The target is a heavy-metal-associated domain-containing protein from Alphaproteobacteria.

Target sequence: MATFSIPSTSCGHCRAKVEKTIHALDAEAQIDFDMASRSINLRSRADPDSVQTALAAAGYPASLV

Starting antibody Fv, numbered sequentially along each chain: VH: EVQLLQSGAELVRPGALVKLSCKASGFEPTPLLLHWVKQRPEQGLEWFGWIFIILDKAIYDPKFQGKASITADTSSNTAYLQLSSLTSEDTAVYYCAGRSVFSGKRDYWGQGTSVTVSS VL: DVLMTQTPLSLPVSLGDQASISCRSSQSLLTSNGNNKLEWYLQKPGQSPKLLIYKGSNRASGVPDRFSGSGSGTDFTLKISRVEAEDLGVYYCFQYFQIPLTFGGGTKLEIK

Folding the sequences together gives this model.
């Protein structure tokens, strides 16, 4: 499990785009959003560094916490 | 068998444009993170950018934005590197290199594409 | 940019020697979850580079155990316990902590 801080996620459109990006890398990823803290908890086979890179490429810079 | 197959050598004039390709074959439906790397004669390695072929989304070294355009065709599992306004400094071998998003244990490199800018 | 400084630039050895190559980054490559975003590559003469070590210390698939990576943060070392002829070539360290991603200048391992 990995936790990412994604400061730019403030709305439902942002959540959907983050989910789409992660599921493109791993369709079986489990994503728990905390919209108050603008973070996610991720259970995925995808390497956390690759997820971070993909989120950044999609316009959602992320930090591993 | 997993391979990255790069397009053939290019001999071009200054000011021209070239588009190089890198086709990923033998991969299961495992997403690839693929990057482009330049190596000038007798010199080290220089990174240009990354692309996820499945997303057709690229991240660049800022100093190569405008010189380089990195794109992908998701349906053919092919990435492209387009270089514009070529000069003698662009004479190099250009590699594509890939990693599975699931494991960092193995990389895959194309054979390199030689670009020669004549003048 | 993160500057990657390798030493030595050239490392002449006899077969069977131990070799040690240093890589120093201008900033820490250690993430908050304990991973170093540092890799080592070998480019043999006439070949494409190949991954040797990922995340600072993990051997890539098919890499012999005579290769070991160590260090953390800003200082990293690649060791070869007994150099073989197939180990000759140029070694590069590489950081992917921060864009632009950068290689070290290379260390040429050659027979003296």
């Amino acid at each position: 499990m990995a936790t990412f801080s994604i400061p730019s996620t403030s709305c439902g459109h942002c959540r959907a785009k983050v989910e789409k990006t992660i599921h493109a890398l791993d369709a079986e990823a489990q994503i728990d959003f905390d919209m108050a803290s603008r973070s996610i908890n991720l259970r995925s086979r995808a390497d956390p560094d690759s997820v971070q890179t993909a989120l950044a490429a999609a316009g959602y810079p992320a930090s591993l916490v | 068998e997993v391979q990255l197959l790069q397009s053939g050598a290019e001999l071009v004039r200054p000011g021209a444009l070239v588009k190089l390709s890198c086709k990923a074959s033998g991969f299961e439906p495992t997403p690839l993170l693929l990057h482009w790397v330049k190596q000038r004669p007798e010199q080290g390695l220089e990174w240009f950018g990354w692309i996820f072929i499945i997303l057709d989304k690229a991240i660049y070294d800022p100093k190569f934005q405008g010189k380089a355009s990195i794109t992908a065709d998701t349906s053919s599992n092919t990435a492209y590197l387009q270089l514009s306004s070529l000069t003698s400094e662009d004479t190099a071998v250009y590699y594509c290199a890939g990693r599975s998003v699931f494991s960092g244990k193995r990389d895959y490199w194309g054979q390199g594409t030689s670009v020669t800018v004549s003048s | 940019d993160v500057l990657m400084t390798q030493t030595p630039l050239s490392l002449p050895v006899s077969l069977g020697d131990q070799a040690s190559i240093s890589c120093r980054s201008s900033q820490s490559l250690l993430t908050s979850n304990g991973n170093n975003k540092l890799e080592w590559y070998l480019q043999k003469p006439g070949q494409s580079p190949k991954l040797l070590i990922y995340k600072g210390s993990n051997r890539a698939s098919g890499v012999p155990d005579r290769f070991s990576g160590s260090g953390s943060g800003t200082d990293f070392t690649l060791k070869i316990s007994r150099v073989e002829a197939e180990d000759l070539g140029v070694y590069y360290c590489f950081q992917y902590f921060q864009i632009p991603l950068t290689f070290g200048g290379g260390t040429k391992l050659e027979i003296k």

All structures and outcomes described here were computed, and none was measured experimentally.

The first round combined heavy-chain Lys57Phe with light-chain Tyr96Arg, and predicted binding favored the starting design by a wide margin. Heavy-chain Lys57, in CDR-H2, had only grazed target Ala57, while light-chain Tyr96, in CDR-L3, had made marginal contact with target Asp49. An arginine near an aspartate might seem promising, but the variant could not be placed reliably on the target, and the loss could not be assigned to either replacement.

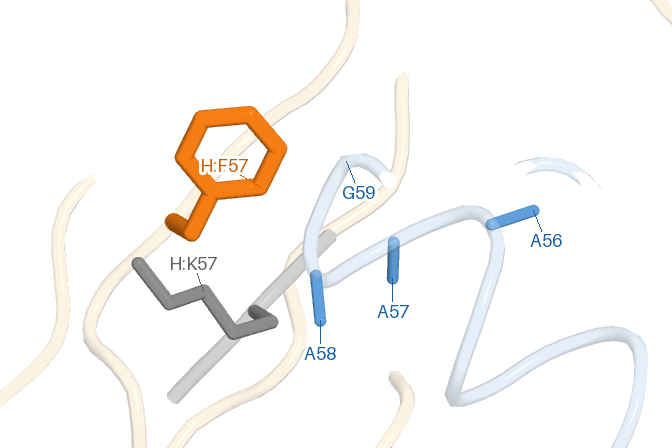
Heavy-chain Lys57Phe near target Ala56, Ala57, Ala58 and Gly59, with the old side chain in gray, the new one in orange and target residues in blue. In every panel, a dashed line is a polar contact in that particular model; only those that persist from model to model count as bonds in the text.

With heavy-chain Leu55Val in round two, the predicted affinity declined. This CDR-H2 leucine had lightly brushed target Thr21, Ala24, Leu25 and Ala54, a mostly nonpolar helical surface. The variant had no dependable pose. Valine is shorter and branches closer to the backbone, so it may have been unable to reach that surface.

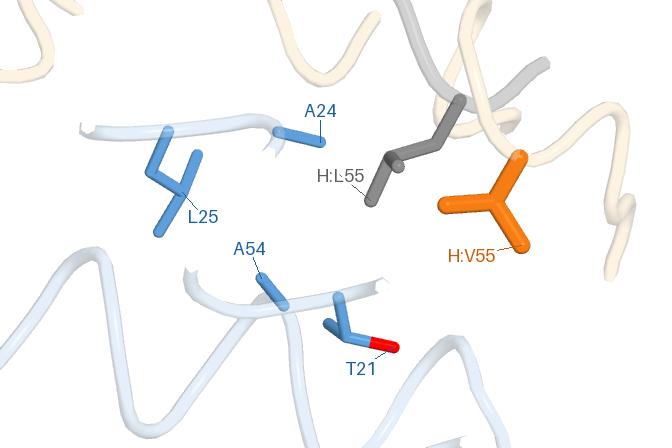
Heavy-chain Leu55Val beside target Thr21, Ala24, Leu25 and Ala54.

Round three tested heavy-chain Pro31Phe/Val101His, which was predicted to be a much weaker binder than the current lead, still the starting design. Pro31 in CDR-H1 had rested against target Leu25. Val101 in CDR-H3 had touched target Leu25 and Ser50 and formed a backbone-to-backbone hydrogen bond with target Asp47. No trustworthy pose emerged. Two aromatic rings may have crowded this patch, although their separate effects were unknown.

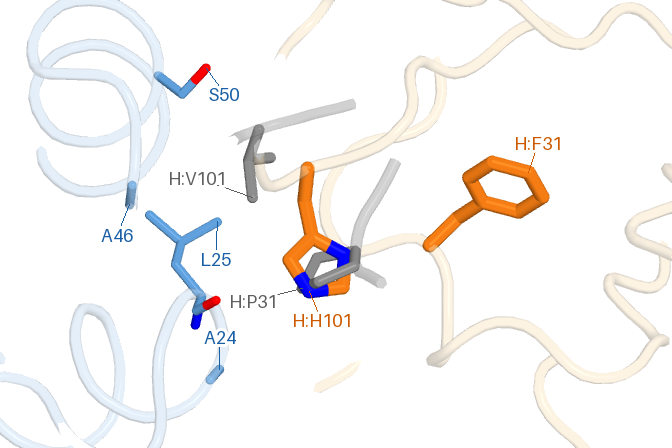
Heavy-chain Pro31Phe/Val101His with target Ala24, Leu25, Ala46 and Ser50.

In round four, heavy-chain Phe52Trp/Leu55Val faced the current lead, and the computed advantage went heavily to the lead. Phe52 in CDR-H2 had been central to the interface, lying against target Leu25, Ser50, Thr53 and Ala54, with heavy-chain Leu55 at the edge of the same patch. Again the binding mode was uncertain. Since Leu55Val alone had cost less, the larger tryptophan probably added to the damage, perhaps by overfilling a space that suited phenylalanine.

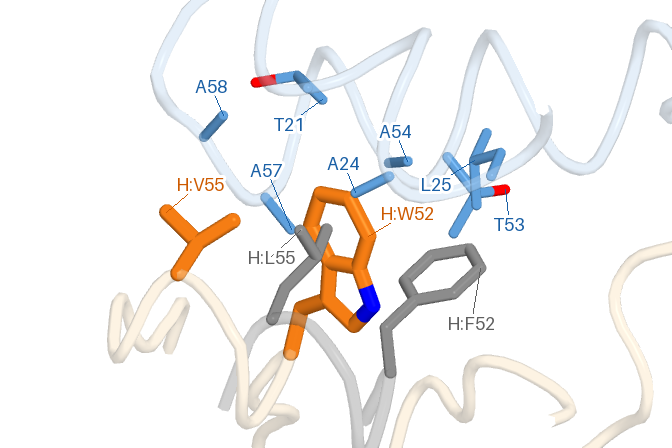
Heavy-chain Phe52Trp/Leu55Val with target Thr21, Ala24, Leu25, Thr53, Ala54, Ala57 and Ala58.

For light-chain Thr31Glu in round five, the predicted affinity improved. The CDR-L1 threonine had made no consistent contact with the target. Glutamate hydrogen-bonded to target Gln52 and to the backbone of target Leu64, and also lay against that leucine. Its extra length probably brought a hydrogen-bond acceptor within reach of both partners. Light-chain Asn33 gained contact with target Val65, while heavy-chain Val101 lost contact with target Leu25. This variant became the current lead.

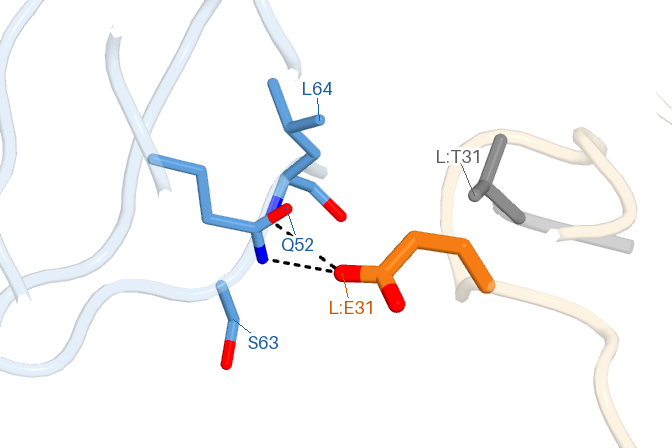
Light-chain Thr31Glu with target Gln52, Ser63 and Leu64.

Round six's heavy-chain Ile54Val variant was expected to bind about as well as the current lead. The CDR-H2 isoleucine had skimmed target Ala24, and valine skimmed both Ala24 and Leu25, while light-chain Asn33 lost its contact with target Val65. The missing methyl group apparently mattered little at this peripheral position. The lead kept isoleucine.

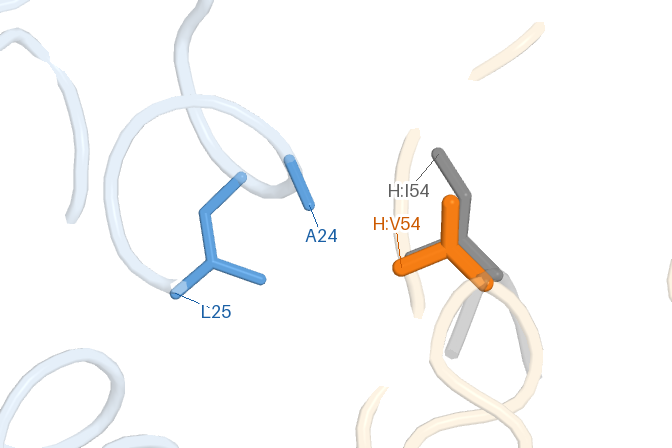
Heavy-chain Ile54Val near target Ala24 and Leu25.

Round seven set heavy-chain Ile59Trp against the current lead, and the prediction favored the lead. Ile59 in CDR-H2 had nestled against target Ala56 and Ala57, whereas tryptophan held no lasting contact. Heavy-chain Val101 picked up target Leu25 and Ala46, but heavy-chain Phe52 lost target Ser50 and light-chain Asn33 lost target Val65. The two alanines seemed to accommodate a compact aliphatic side chain better than a broad ring.

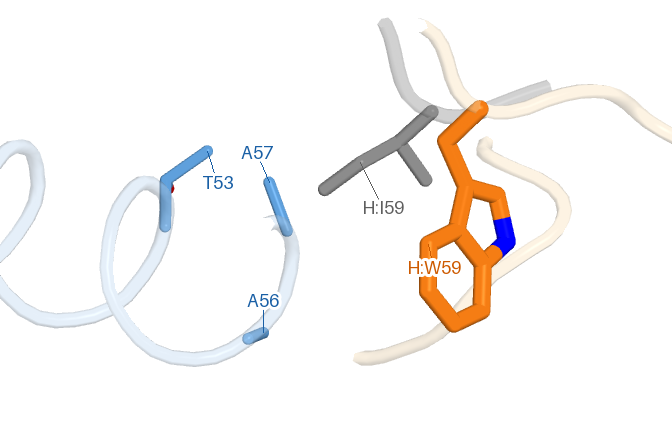
Heavy-chain Ile59Trp with target Thr53, Ala56 and Ala57.

With heavy-chain Phe102Tyr in round eight, the modelled affinity held steady. The CDR-H3 phenylalanine had lain against target Arg45 and Ala46. Tyrosine kept both contacts and added hydrogen bonds to Arg45 and the backbone of target Leu25, and heavy-chain Val101 regained Leu25. New hydrogen bonds need not bring a net gain, because polar groups must give up bonds to water to form them, and that may explain the tie. Phenylalanine stayed.

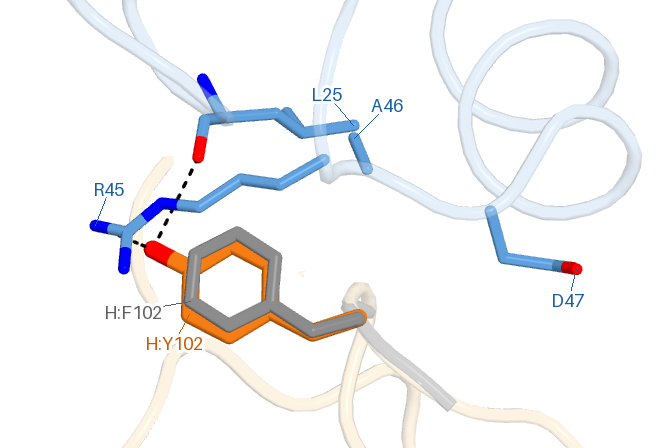
Heavy-chain Phe102Tyr with target Leu25, Arg45, Ala46 and Asp47.

Round nine tried heavy-chain Lys57Phe alone, and it was predicted to bind more weakly than the current lead. The ring made firmer contact with target Ala57 than lysine had, but heavy-chain Pro31 lost target Leu25, so a local gain may have been offset elsewhere. The variant did keep a defined pose, which hinted that light-chain Tyr96Arg had contributed to the larger drop in round one, although the lead had since changed.

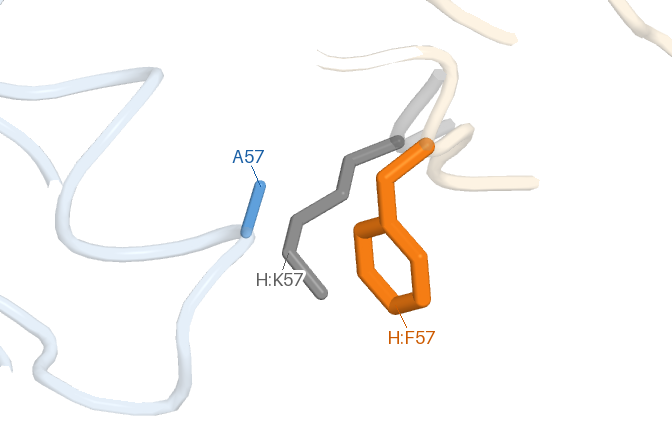
Heavy-chain Lys57Phe beside target Ala57.

In round ten, heavy-chain Ile59Tyr gave the predicted advantage to the current lead. Like tryptophan, tyrosine gave up isoleucine's contacts with target Ala56 and Ala57 and found no stable substitute. Heavy-chain Phe52 again lost target Ser50, and light-chain Glu31 no longer rested against target Leu64. Two aromatics behaving alike strengthened the inference that large rings fitted poorly here.

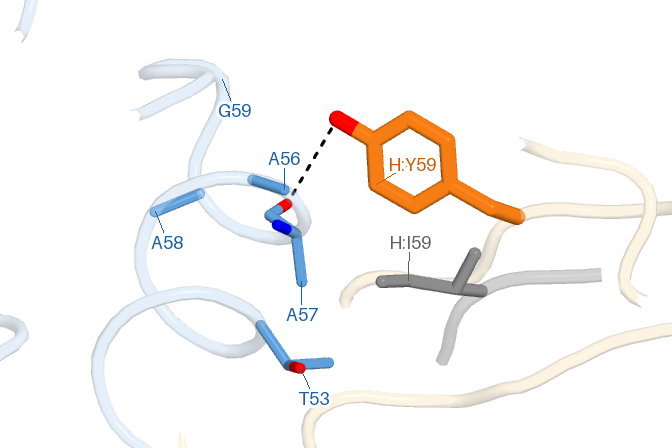
Heavy-chain Ile59Tyr with target Thr53, Ala56, Ala57, Ala58 and Gly59.

For heavy-chain Lys57Phe/Val101Ile in round eleven, the computed affinity fell. Isoleucine preserved valine's contact with target Ser50 and backbone bond to target Asp47, and also reached target Leu25. Phenylalanine again sat against target Ala57, as did heavy-chain Trp50. These added contacts did not explain the decline. Lys57Phe had been unfavorable alone and was the likelier cause, so the result said little against isoleucine.

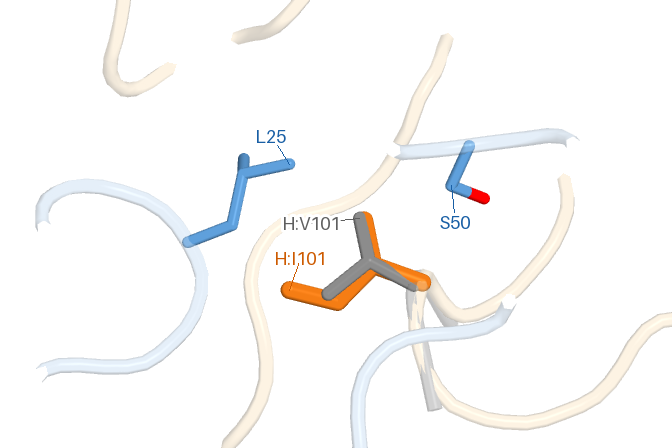
Heavy-chain Val101Ile with target Leu25 and Ser50.

Round twelve's heavy-chain Pro29Ile/Val101Ile variant was predicted to be a stronger binder than the current lead. Neither proline nor isoleucine at position 29, in CDR-H1, touched the target consistently. Ile101 again extended to target Leu25 while keeping the Ser50 contact and the Asp47 backbone bond. Light-chain Asn33 gained a backbone-to-backbone hydrogen bond with target Leu64, though heavy-chain Pro31 lost target Leu25 and heavy-chain Ile59 lost target Ala57. Better nonpolar packing at 101 was a plausible reason for the gain, but removing a proline can reshape a loop, and neither replacement was tested alone. Both entered the lead.

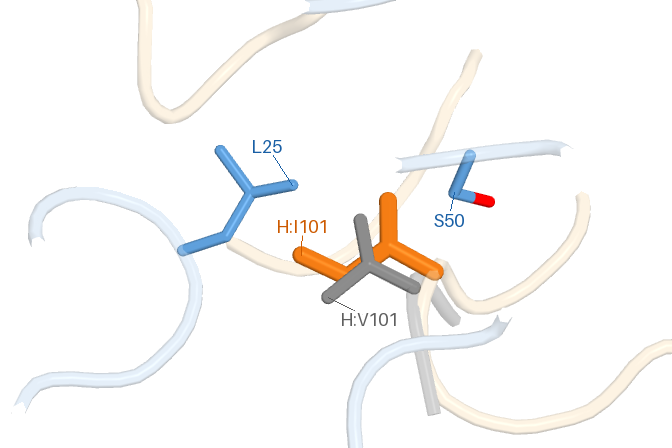
Heavy-chain Val101Ile against target Leu25 and Ser50.

Round thirteen compared heavy-chain Lys57Phe with this new lead, and predicted binding favored the lead. Lysine by now lay against target Ala57 itself. Phenylalanine did the same, and heavy-chain Ile59 recovered its contact with that alanine, so the contacts offered no explanation. Lysine's flexibility or positive charge may simply have suited the site better.

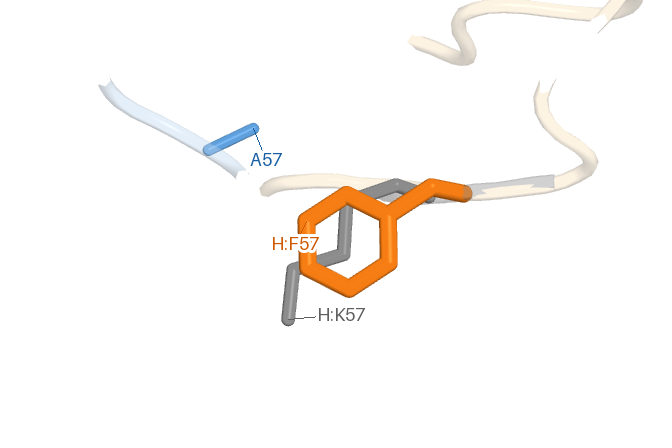
Heavy-chain Lys57Phe next to target Ala57.

In round fourteen, heavy-chain Phe102Pro came with light-chain Asn33His, and the predicted affinity dropped sharply. Phe102 had covered target Arg45 and Ala46, while Asn33 in CDR-L1 had touched target Leu64 and Val65 and bonded to the Leu64 backbone. The variant lacked a reliable pose. Proline removed an aromatic surface and could have distorted CDR-H3, and histidine could have disturbed the close approach of CDR-L1. Either or both may have been responsible.

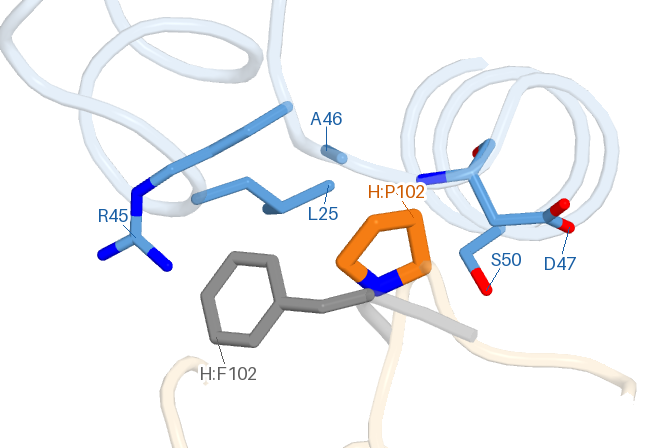
Heavy-chain Phe102Pro, with the variant overlaid on the earlier design's pose, near target Leu25, Arg45, Ala46, Asp47 and Ser50.

Round fifteen's heavy-chain Ala58Thr/Gly104Arg variant was expected to bind more tightly than the current lead. Position 58 in CDR-H2 made no regular target contact before or after. In CDR-H3, where glycine had made none either, arginine lay against target Asp47 and Asp49 and formed a salt bridge with Asp49. Heavy-chain Phe52 lost target Ser50. A long, positively charged side chain beside two acidic residues was the most plausible source of the gain, though an indirect contribution from threonine could not be excluded. Both replacements were kept.

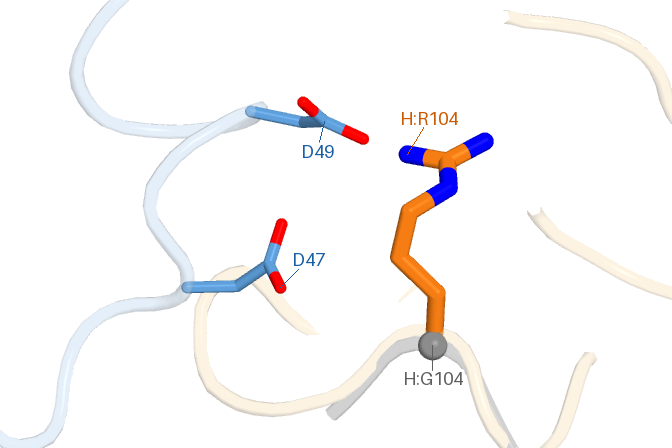
Heavy-chain Gly104Arg with target Asp47 and Asp49.

That variant was the best design overall, carrying heavy-chain Pro29Ile/Ala58Thr/Val101Ile/Gly104Arg and light-chain Thr31Glu. Its interface was modelled with confidence, and it was predicted to bind far better than the starting design.

Final sequence: VH: EVQLLQSGAELVRPGALVKLSCKASGFEITPLLLHWVKQRPEQGLEWFGWIFIILDKTIYDPKFQGKASITADTSSNTAYLQLSSLTSEDTAVYYCAGRSIFSRKRDYWGQGTSVTVSS VL: DVLMTQTPLSLPVSLGDQASISCRSSQSLLESNGNNKLEWYLQKPGQSPKLLIYKGSNRASGVPDRFSGSGSGTDFTLKISRVEAEDLGVYYCFQYFQIPLTFGGGTKLEIK

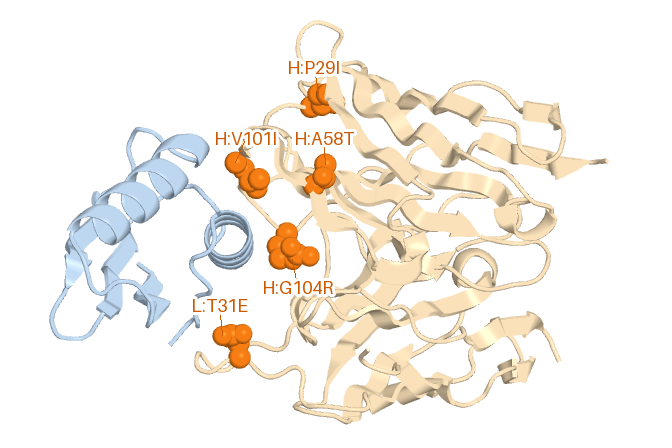
The whole final complex, with the target in pale blue, the binder in pale orange and side chains that differ from the start as orange spheres.

Taken together, the predictions favored closely fitted nonpolar side chains over the target's helical face. Heavy-chain Trp50, Phe52, Leu55 and Ile101 together covered target Leu25, Ser50, Thr53 and Ala54, with Ile101 also bonding to the backbone of target Asp47. Beside target Arg45 and Ala46, heavy-chain position 102 accepted phenylalanine or tyrosine about equally.

Around the target's acidic pair, the favored design supplied positive charges and hydrogen-bond donors. Light-chain Lys55 paired with target Asp47, while heavy-chain Arg104 and light-chain Lys37 and Tyr96 engaged target Asp49. Light-chain Glu31 provided a long acceptor for target Gln52 and the Leu64 backbone, and light-chain Ser32 and Asn33 lay along the target's C-terminus, backbone to backbone.

The predictions argued against shortening heavy-chain Leu55, putting phenylalanine at heavy-chain 57, or placing large aromatics at heavy-chain 59. More tentatively, because these replacements came in pairs, they disfavored Pro31Phe, Phe52Trp, Val101His and Phe102Pro in the heavy chain, and Asn33His and Tyr96Arg in the light chain. The designs they preferred preserved the existing fit and extended side chains toward chemically complementary partners nearby.